# Interface changes in an antibody Fv against a HicB family antitoxin

The target was a HicB family antitoxin of a type II toxin-antitoxin system from the Terrabacteria group, possibly a single domain of the protein. Its site spanned β-strands, an acidic loop and a helical surface with exposed leucines.

Target sequence: MSNYRYTIILHPDQEEGGYTVTVPALPGCITQGDTMDEAIAMAKDAIRLHIESLIAEGQPVPQEDEPPQAITIDVAA

Starting Fv: VH: EVQLVQSGAEVKKPGSSVKVSCKASGGRISNFLISWVRQAPGQGLEWMGVIVSRIGIINYAQKFQGRVTITADESTSTAYMELSSLRSEDTAVYYCARLPLGRAGYSYFDYWGQGTLVTVSS VL: NFMLTQPHSVSESPGKTVTISCTRSSGKAPLRDAQWYQQRPGSAPTTVIYDNSKRPSGVPDRFSGSIDSSSNSASLTISGLKTEDEADYYCQSIDIIKGQVVFGGGTKLTVL

In silico complex, binder last:
């Protein structure tokens, strides 16, 4: 069994709570959860389904050779 | 309780554009994925696209890519669908519908607007 | 491309059971989730089955759904048919790779 590693991005809803999750290496793989734990669980399930679909169709599974990094910078304007 | 209220029926000439609105109440539009689905007279349901307004992601159906524009205004809790270069075969009822995310990335359309009839005639 | 094929029409008598099929064609990936919508004339669709077999609140338990991976199809089964069940029924799934919502062509159910 292959093990895959992907970066997920959690987009919080500051007003209502919960998260929308995107997966940079798998465009179109989007899910959500009411808590962070649920959002991560939904993301794992969505990613698994996406990978299984790619394999079943004989398409390459994208790899994340180096995880993207997020940094915060200040810019004077 | 969530309600989706759409703008009224429109009659359009070929080659023009139409913009249909969908106002959400009982929640903020940023909490929903809003999809647009159309149905020509006597025909089946046809998905047009979805907007995830909080993160600015839009996914259009391949058939409508280049002719459809889906937008949202969070301040008024209103989504919009604009279809350009109208033809007679674009005559249809246009629905907005809420598509909450689920196990496969999408779940099901749990709330539907009342529909907006767009008639394209010369 | 990924398509969902339904019979154009089905008919059955009140009190009987009908099954409407929805088959994923033209792809190799399995059909993994299916939603079913009922549409009466002049009305917006309403959900009768989601996530393969679940019913929204208010949908009678005589509506059931299933999925069969060996035939790559989903089924909507309506037992104890009532004349009010006469409607168009649409299956719906997701093309996961393309991120596209896919509807079946629809099935007209006639209750005779």
């Amino acid at each position: 069994m292959s093990n895959y590693r992907y970066t997920i991005i959690l987009h919080p809803d500051q007003e209502e709570g919960g998260y929308t999750v995107t997966v940079p290496a798998l465009p179109g793989c989007i899910t959500q959860g009411d808590t962070m734990d649920e959002a991560i669980a939904m993301a794992k399930d969505a990613i698994r389904l996406h990978i299984e679909s790619l394999i079943a169709e004989g398409q390459p599974v994208p790899q994340e050779d180096e995880p993207p990094q997020a940094i915060t910078i200040d810019v004077a304007a | 309780e969530v309600q989706l209220v759409q703008s009224g029926a429109e009659v359009k000439k070929p080659g023009s554009s139409v913009k249909v609105s969908c106002k959400a109440s009982g929640g903020r539009i940023s909490n929903f994925l809003i999809s647009w689905v159309r149905q020509a007279p006597g025909q089946g349901l046809e998905w047009m696209g979805v907007i995830v307004s909080r993160i600015g992601i839009i996914n259009y159906a391949q058939k409508f890519q280049g002719r459809v524009t889906i937008t949202a205004d969070e301040s008024t809790s209103t989504a919009y669908m604009e279809l350009s270069s109208l033809r007679s075969e674009d005559t249809a009822v246009y629905y907005c519908a809420r598509l909450p995310l689920g196990r496969a990335g999408y779940s099901y359309f749990d709330y539907w607007g009342q529909g907006t009839l767009v008639t394209v005639s010369s | 491309n990924f398509m969902l094929t339904q019979p154009h029409s089905v008919s059955e008598s009140p009190g009987k059971t009908v099954t409407i099929s929805c088959t994923r064609s033209s792809g190799k990936a399995p059909l993994r989730d299916a939603q079913w919508y009922q549409q009466r004339p002049g009305s917006a669709p309403t959900t009768v089955i989601y996530d393969n077999s679940k019913r929204p609140s208010g949908v009678p338990d005589r509506f059931s759904g299933s999925i069969d991976s060996s035939s790559n199809s989903a089924s909507l089964t309506i037992s104890g048919l009532k004349t009010e069940d006469e409607a168009d029924y649409y299956c719906q799934s997701i093309d996961i790779i393309k991120g596209q919502v896919v509807f079946g062509g629809g099935t007209k159910l006639t209750v005779l």

All structures and binding effects described here were computed, not measured. Heavy- and light-chain residues carry the prefixes H: and L:, target residues carry none, and numbering is sequential along each chain.

At the start, the heavy chain covered the strands and loop, with H:R28 paired with E15, H:R54 paired with D13, and H:L101 lying across T20, I30, T31 and Q32. The light chain met the helical surface from L49 to E57. Each mutant was made from, and compared with, the best design so far.

## H:V52L

H:V52L produced tighter predicted binding and was kept. In CDR-H2, valine had made no steady contact, and leucine only grazed T20. Nearby, H:I55 gained contact with T20 and H:R54 hydrogen-bonded to the P12 backbone. H:R103 also paired with D45, while H:N31 lost its packing with E16. The longer side chain may have helped by repositioning its neighbours.

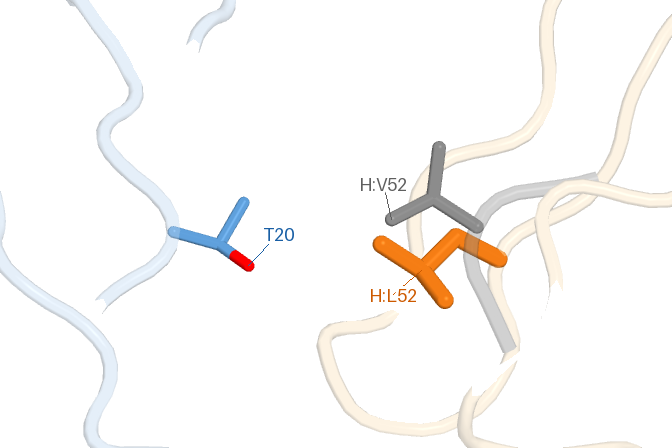
H:V52L near T20, with the old side chain gray, the new one orange and the target blue. Only one of the repeated predictions is pictured each time, with dashes for its possible hydrogen bonds; the text counts only contacts that most of the models share.

## H:L101S + L:I97W

Computation placed H:L101S + L:I97W far below the best design so far. H:L101 in CDR-H3 had rested against I30, T31 and Q32, and L:I97 in CDR-L3 against S53, L54 and E57. The mutant could not be positioned reliably on the target. Lost hydrophobic contact and crowding by tryptophan were both plausible causes, but could not be separated.

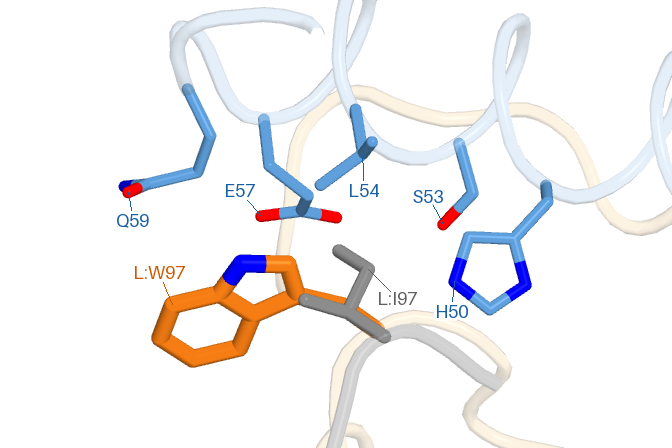
L:I97W with H50, S53, L54, E57 and Q59.

## H:G102L + L:R32Y

The H:G102L + L:R32Y mutant was expected to bind about as well as the best design so far and was not kept. The backbone hydrogen bond at H:102 moved from T31 to Q32. In CDR-L1, tyrosine preserved contact with L49 but gave up arginine's salt bridge to E52. H:R103 switched from D45 to E38 and L:I96 met L49, so gains and losses may have balanced.

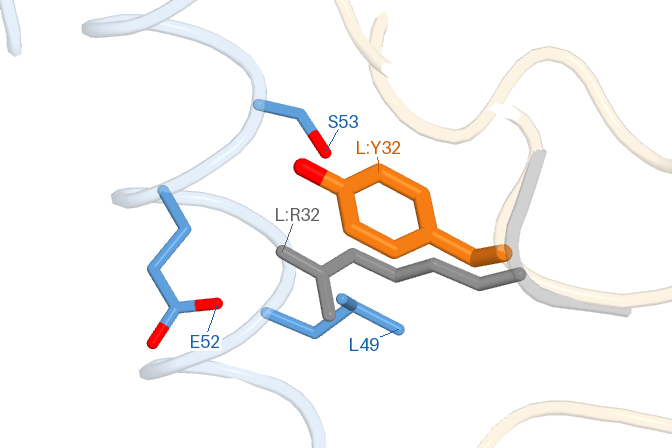
L:R32Y with L49, E52 and S53.

## L:V101S

With L:V101S, predicted affinity improved, and the change was carried forward. Neither side chain at this CDR-L3 position touched the target steadily. However, L:I96 gained contact with L49 and a backbone hydrogen bond to H50, while H:R103 lost its salt bridge to D45. This suggested an indirect effect on how the loop sat against the helix.

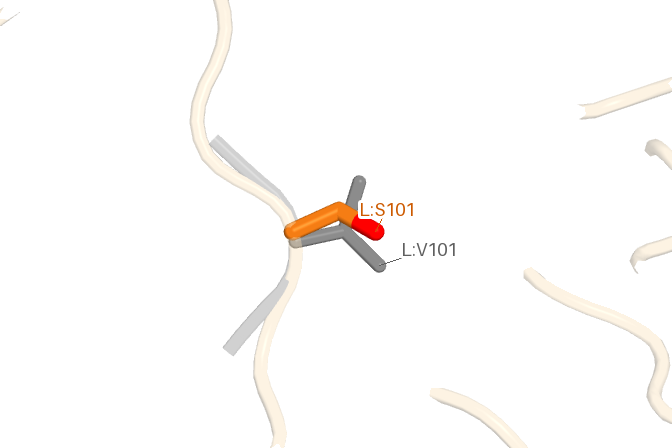
L:V101S, with no target residue close enough to be drawn.

## H:L101F

The sequence containing H:L101F bound with about the same modelled tightness and was set aside. Leucine had contacted T20 and Q32 in this background, and the ring additionally reached I30 and T31. H:N31 and H:R54 gained hydrogen bonds, while L:I96 lost its bond to H50. The strand surface apparently accepted a larger hydrophobic group without rewarding it.

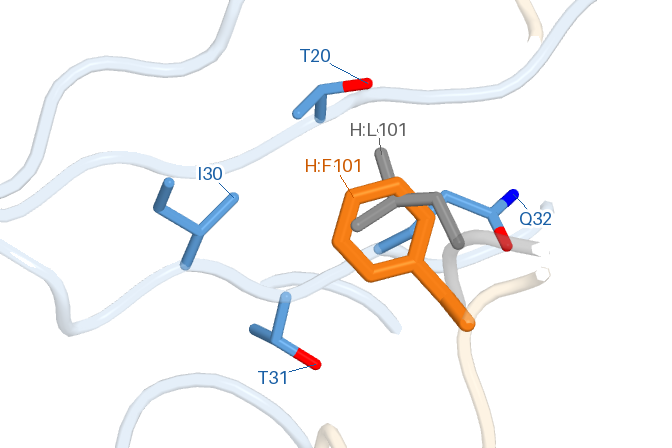
H:L101F with T20, I30, T31 and Q32.

## L:I97T

Once L:I97T was introduced, the predicted interaction weakened. Threonine still lay against S53 and L54 but no longer reached E57. Being smaller and more polar, it probably covered this helical patch less well than isoleucine, which was retained.

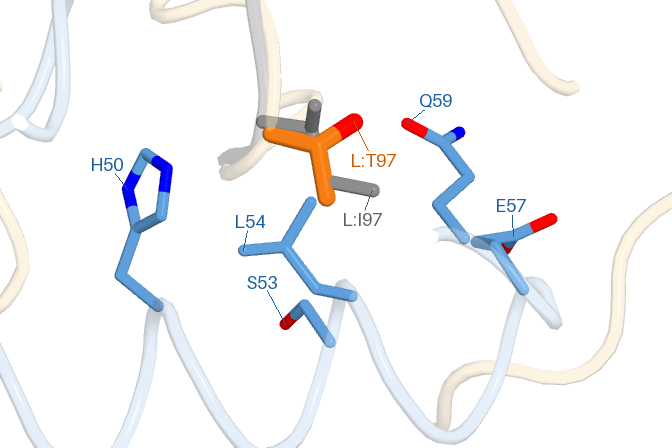
L:I97T with H50, S53, L54, E57 and Q59.

## L:I97L

L:I97L produced weaker computed binding. Leucine kept all of isoleucine's partners and added H50, and H:N31 and H:R54 gained hydrogen bonds. However, L:R32 lost contact with L49, and L:I96 lost its backbone bond to H50. Hydrophobicity alone seemed insufficient here, and isoleucine's shape may have let its neighbours sit better.

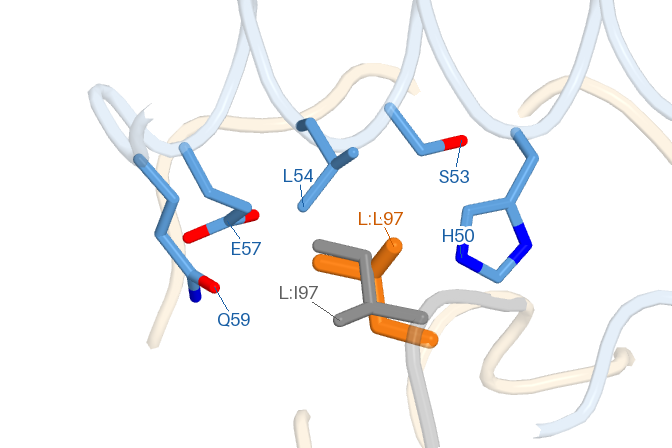
L:I97L with H50, S53, L54, E57 and Q59.

## H:N31S + H:P100R

The prediction placed H:N31S + H:P100R above the best design so far, and both changes were kept. Serine in CDR-H1, like asparagine, made only glancing contact. In CDR-H3, arginine formed a salt bridge with E16 where proline had made no steady contact. H:R98 also paired with E16, and H:A104 gained a backbone hydrogen bond to T31 and contact with D45. Positive charge facing the acidic loop, and release of proline's backbone constraint, offered plausible explanations, although neither change was tested alone.

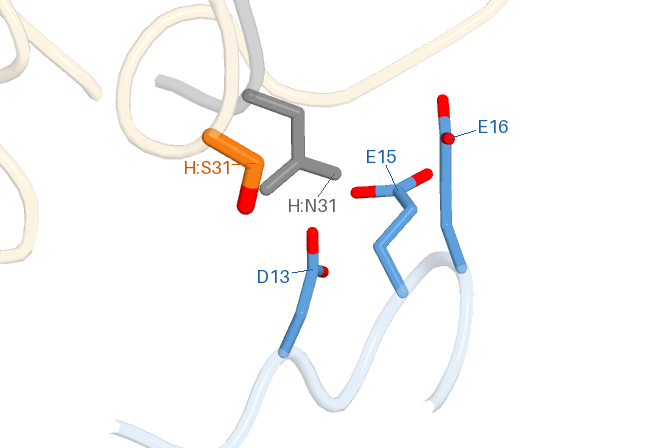
H:N31S with D13, E15 and E16.

## H:R54F + L:A29S

The H:R54F + L:A29S mutant was predicted to bind less avidly than the best design so far. In CDR-H2, phenylalanine lay against H11 and D13 but could not replace arginine's hydrogen bonds to T20 and the P12 backbone. In CDR-L1, serine lost alanine's backbone bond to E57 and only brushed the helix. This pair alone could not show which loss mattered.

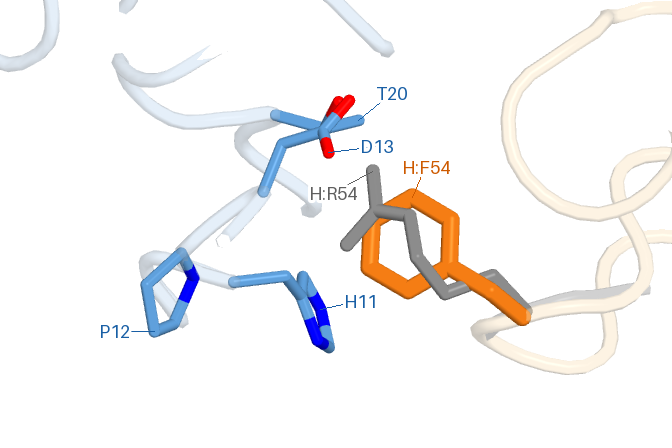
H:R54F with H11, P12, D13 and T20.

## H:R28K + H:R103G

With H:R28K + H:R103G, predicted affinity was retained, and the pair was not adopted. Lysine in CDR-H1 touched E15 without arginine's salt bridge, while H:103 remained marginally in contact with T31 and M42. The links from H:R100 to E16, H:A104 to T31 and H:Y106 to L49 also disappeared. New hydrogen bonds from H:S31 to D13 and H:R54 to the H11 backbone may have compensated.

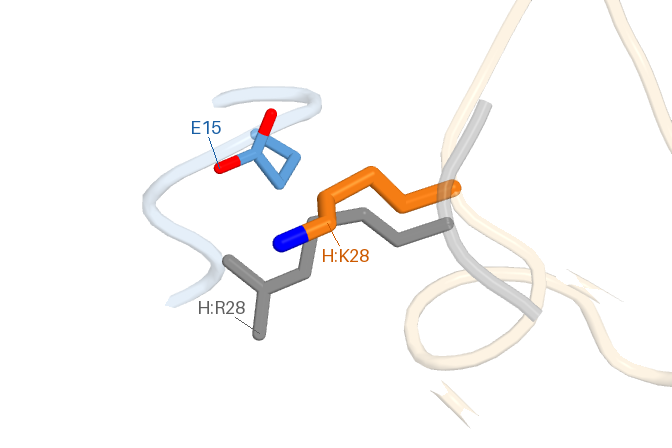
H:R28K with E15.

## H:Y106L

The sequence containing H:Y106L was modelled to bind about as tightly as before and was not kept. Tyrosine in CDR-H3 had leaned on L49, whereas leucine found no steady partner. H:G105 gained a backbone bond to T31 and L:A29 met S53, while H:R28 lost its salt bridge. The ring's contact appeared dispensable.

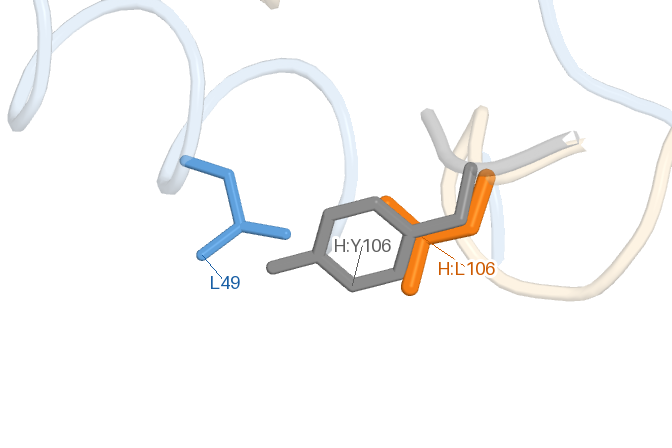
H:Y106L with L49.

## H:R28K

Once H:R28K was introduced alone, the computed interaction persisted at about the same strength, and arginine stayed. Lysine lost the salt bridge and merely skimmed E15, suggesting that this ion pair contributed little.

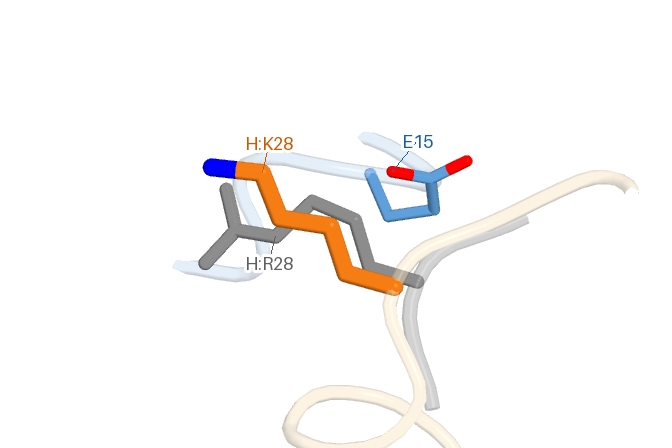
H:R28K beside E15.

## L:A29S

L:A29S produced essentially unaltered predicted binding and was not adopted. The backbone bond to E57 gave way to faint contacts with S53 and A56. This tolerance pointed to H:R54F as the likely cause of the decline in the earlier double mutant.

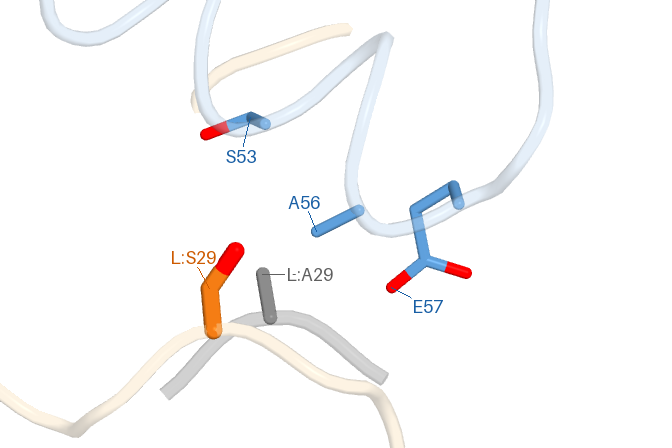
L:A29S with S53, A56 and E57.

## L:K28S

Computation placed L:K28S level with the best design so far, which stayed in place. Serine in CDR-L1 made no steady contact, and both L:28 and L:A29 lost their backbone bonds to E57. Those bonds apparently added little, perhaps because water could replace them.

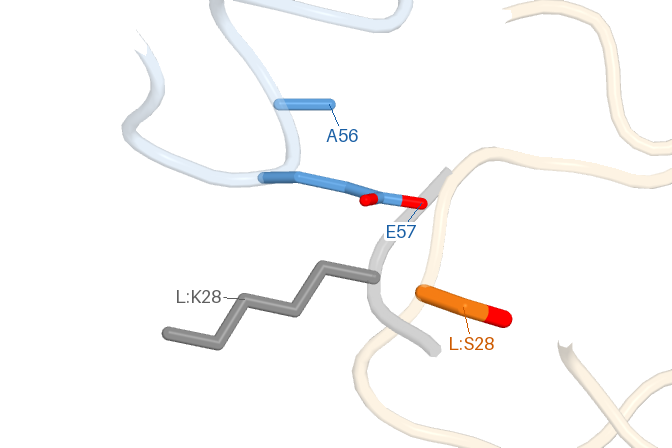
L:K28S with A56 and E57.

## H:L101E + H:Y106W

The H:L101E + H:Y106W mutant was expected to bind less avidly than the best design so far. Glutamate hydrogen-bonded to T31 and the Q32 backbone but lost leucine's contact with I30, while tryptophan met I30 instead of L49. Despite some new contacts elsewhere, H:R98 and H:R100 lost their salt bridges to E16, and H:A104 its bond to T31. A negative charge may have suited this partly hydrophobic, acid-flanked surface poorly, but tryptophan could also have displaced CDR-H3.

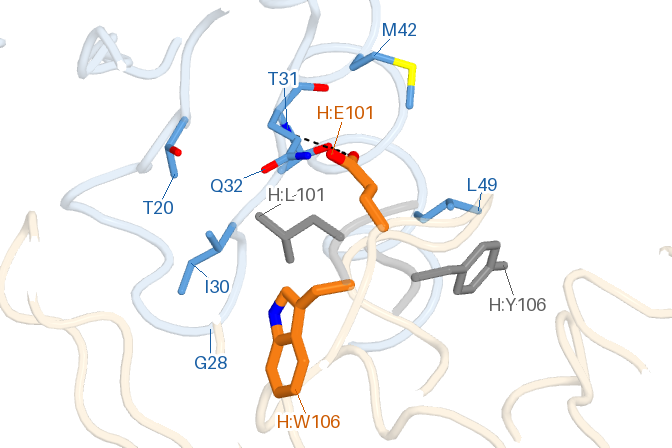
H:L101E + H:Y106W with T20, G28, I30, T31, Q32, M42 and L49.

## L:K28R

With L:K28R, predicted affinity held steady, and the change was not kept. Arginine preserved the backbone bond to E57 and added a hydrogen bond to the A56 backbone. Together with the serine result, this suggested that the side chain here mattered little.

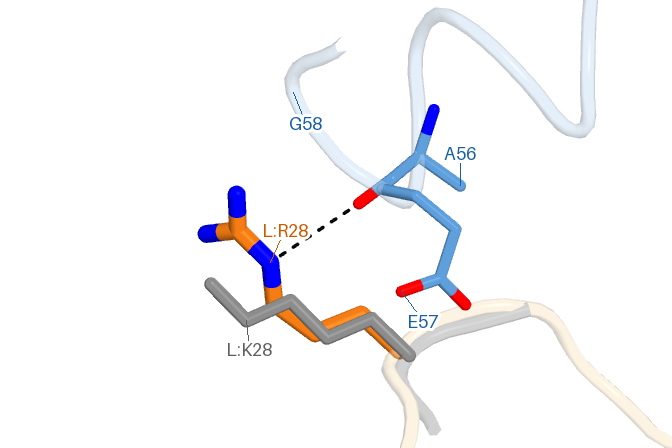
L:K28R with A56, E57 and G58.

## The best design and the target's preferences

The best design carried H:N31S + H:V52L + H:P100R + L:V101S. Its predicted binding ranked far above that of the starting Fv, and its interface was modelled with confidence.

Final Fv: VH: EVQLVQSGAEVKKPGSSVKVSCKASGGRISSFLISWVRQAPGQGLEWMGVILSRIGIINYAQKFQGRVTITADESTSTAYMELSSLRSEDTAVYYCARLRLGRAGYSYFDYWGQGTLVTVSS VL: NFMLTQPHSVSESPGKTVTISCTRSSGKAPLRDAQWYQQRPGSAPTTVIYDNSKRPSGVPDRFSGSIDSSSNSASLTISGLKTEDEADYYCQSIDIIKGQSVFGGGTKLTVL

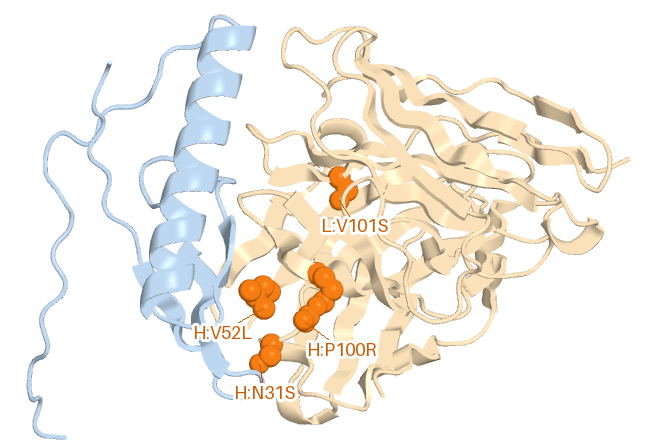
The final complex, with the target pale blue, the binder pale orange and side chains that differ from the start as orange spheres.

On the strands and acidic loop, the predictions favored hydrogen-bonding arginine at H:54 and hydrophobic leucine or phenylalanine at H:101. They also favored arginine at H:100, which joined H:R98 at E16, tested together with serine at H:31. On the helix, where L:I96 and L:I97 supplied hydrophobic contact, isoleucine was preferred at L:97. Leucine at H:52 and serine at L:101 helped despite little or no direct contact, whereas H:28, H:106, L:28 and L:29 tolerated the single changes tried.

The predictions argued against threonine or leucine at L:97 and, by inference, phenylalanine at H:54. Serine or glutamate at H:101 and tryptophan at L:97 or H:106 also warranted caution, although each appeared only in a pair. Overall, they favored basic side chains facing the acidic patch and closely fitting hydrophobic ones over I30 and L54.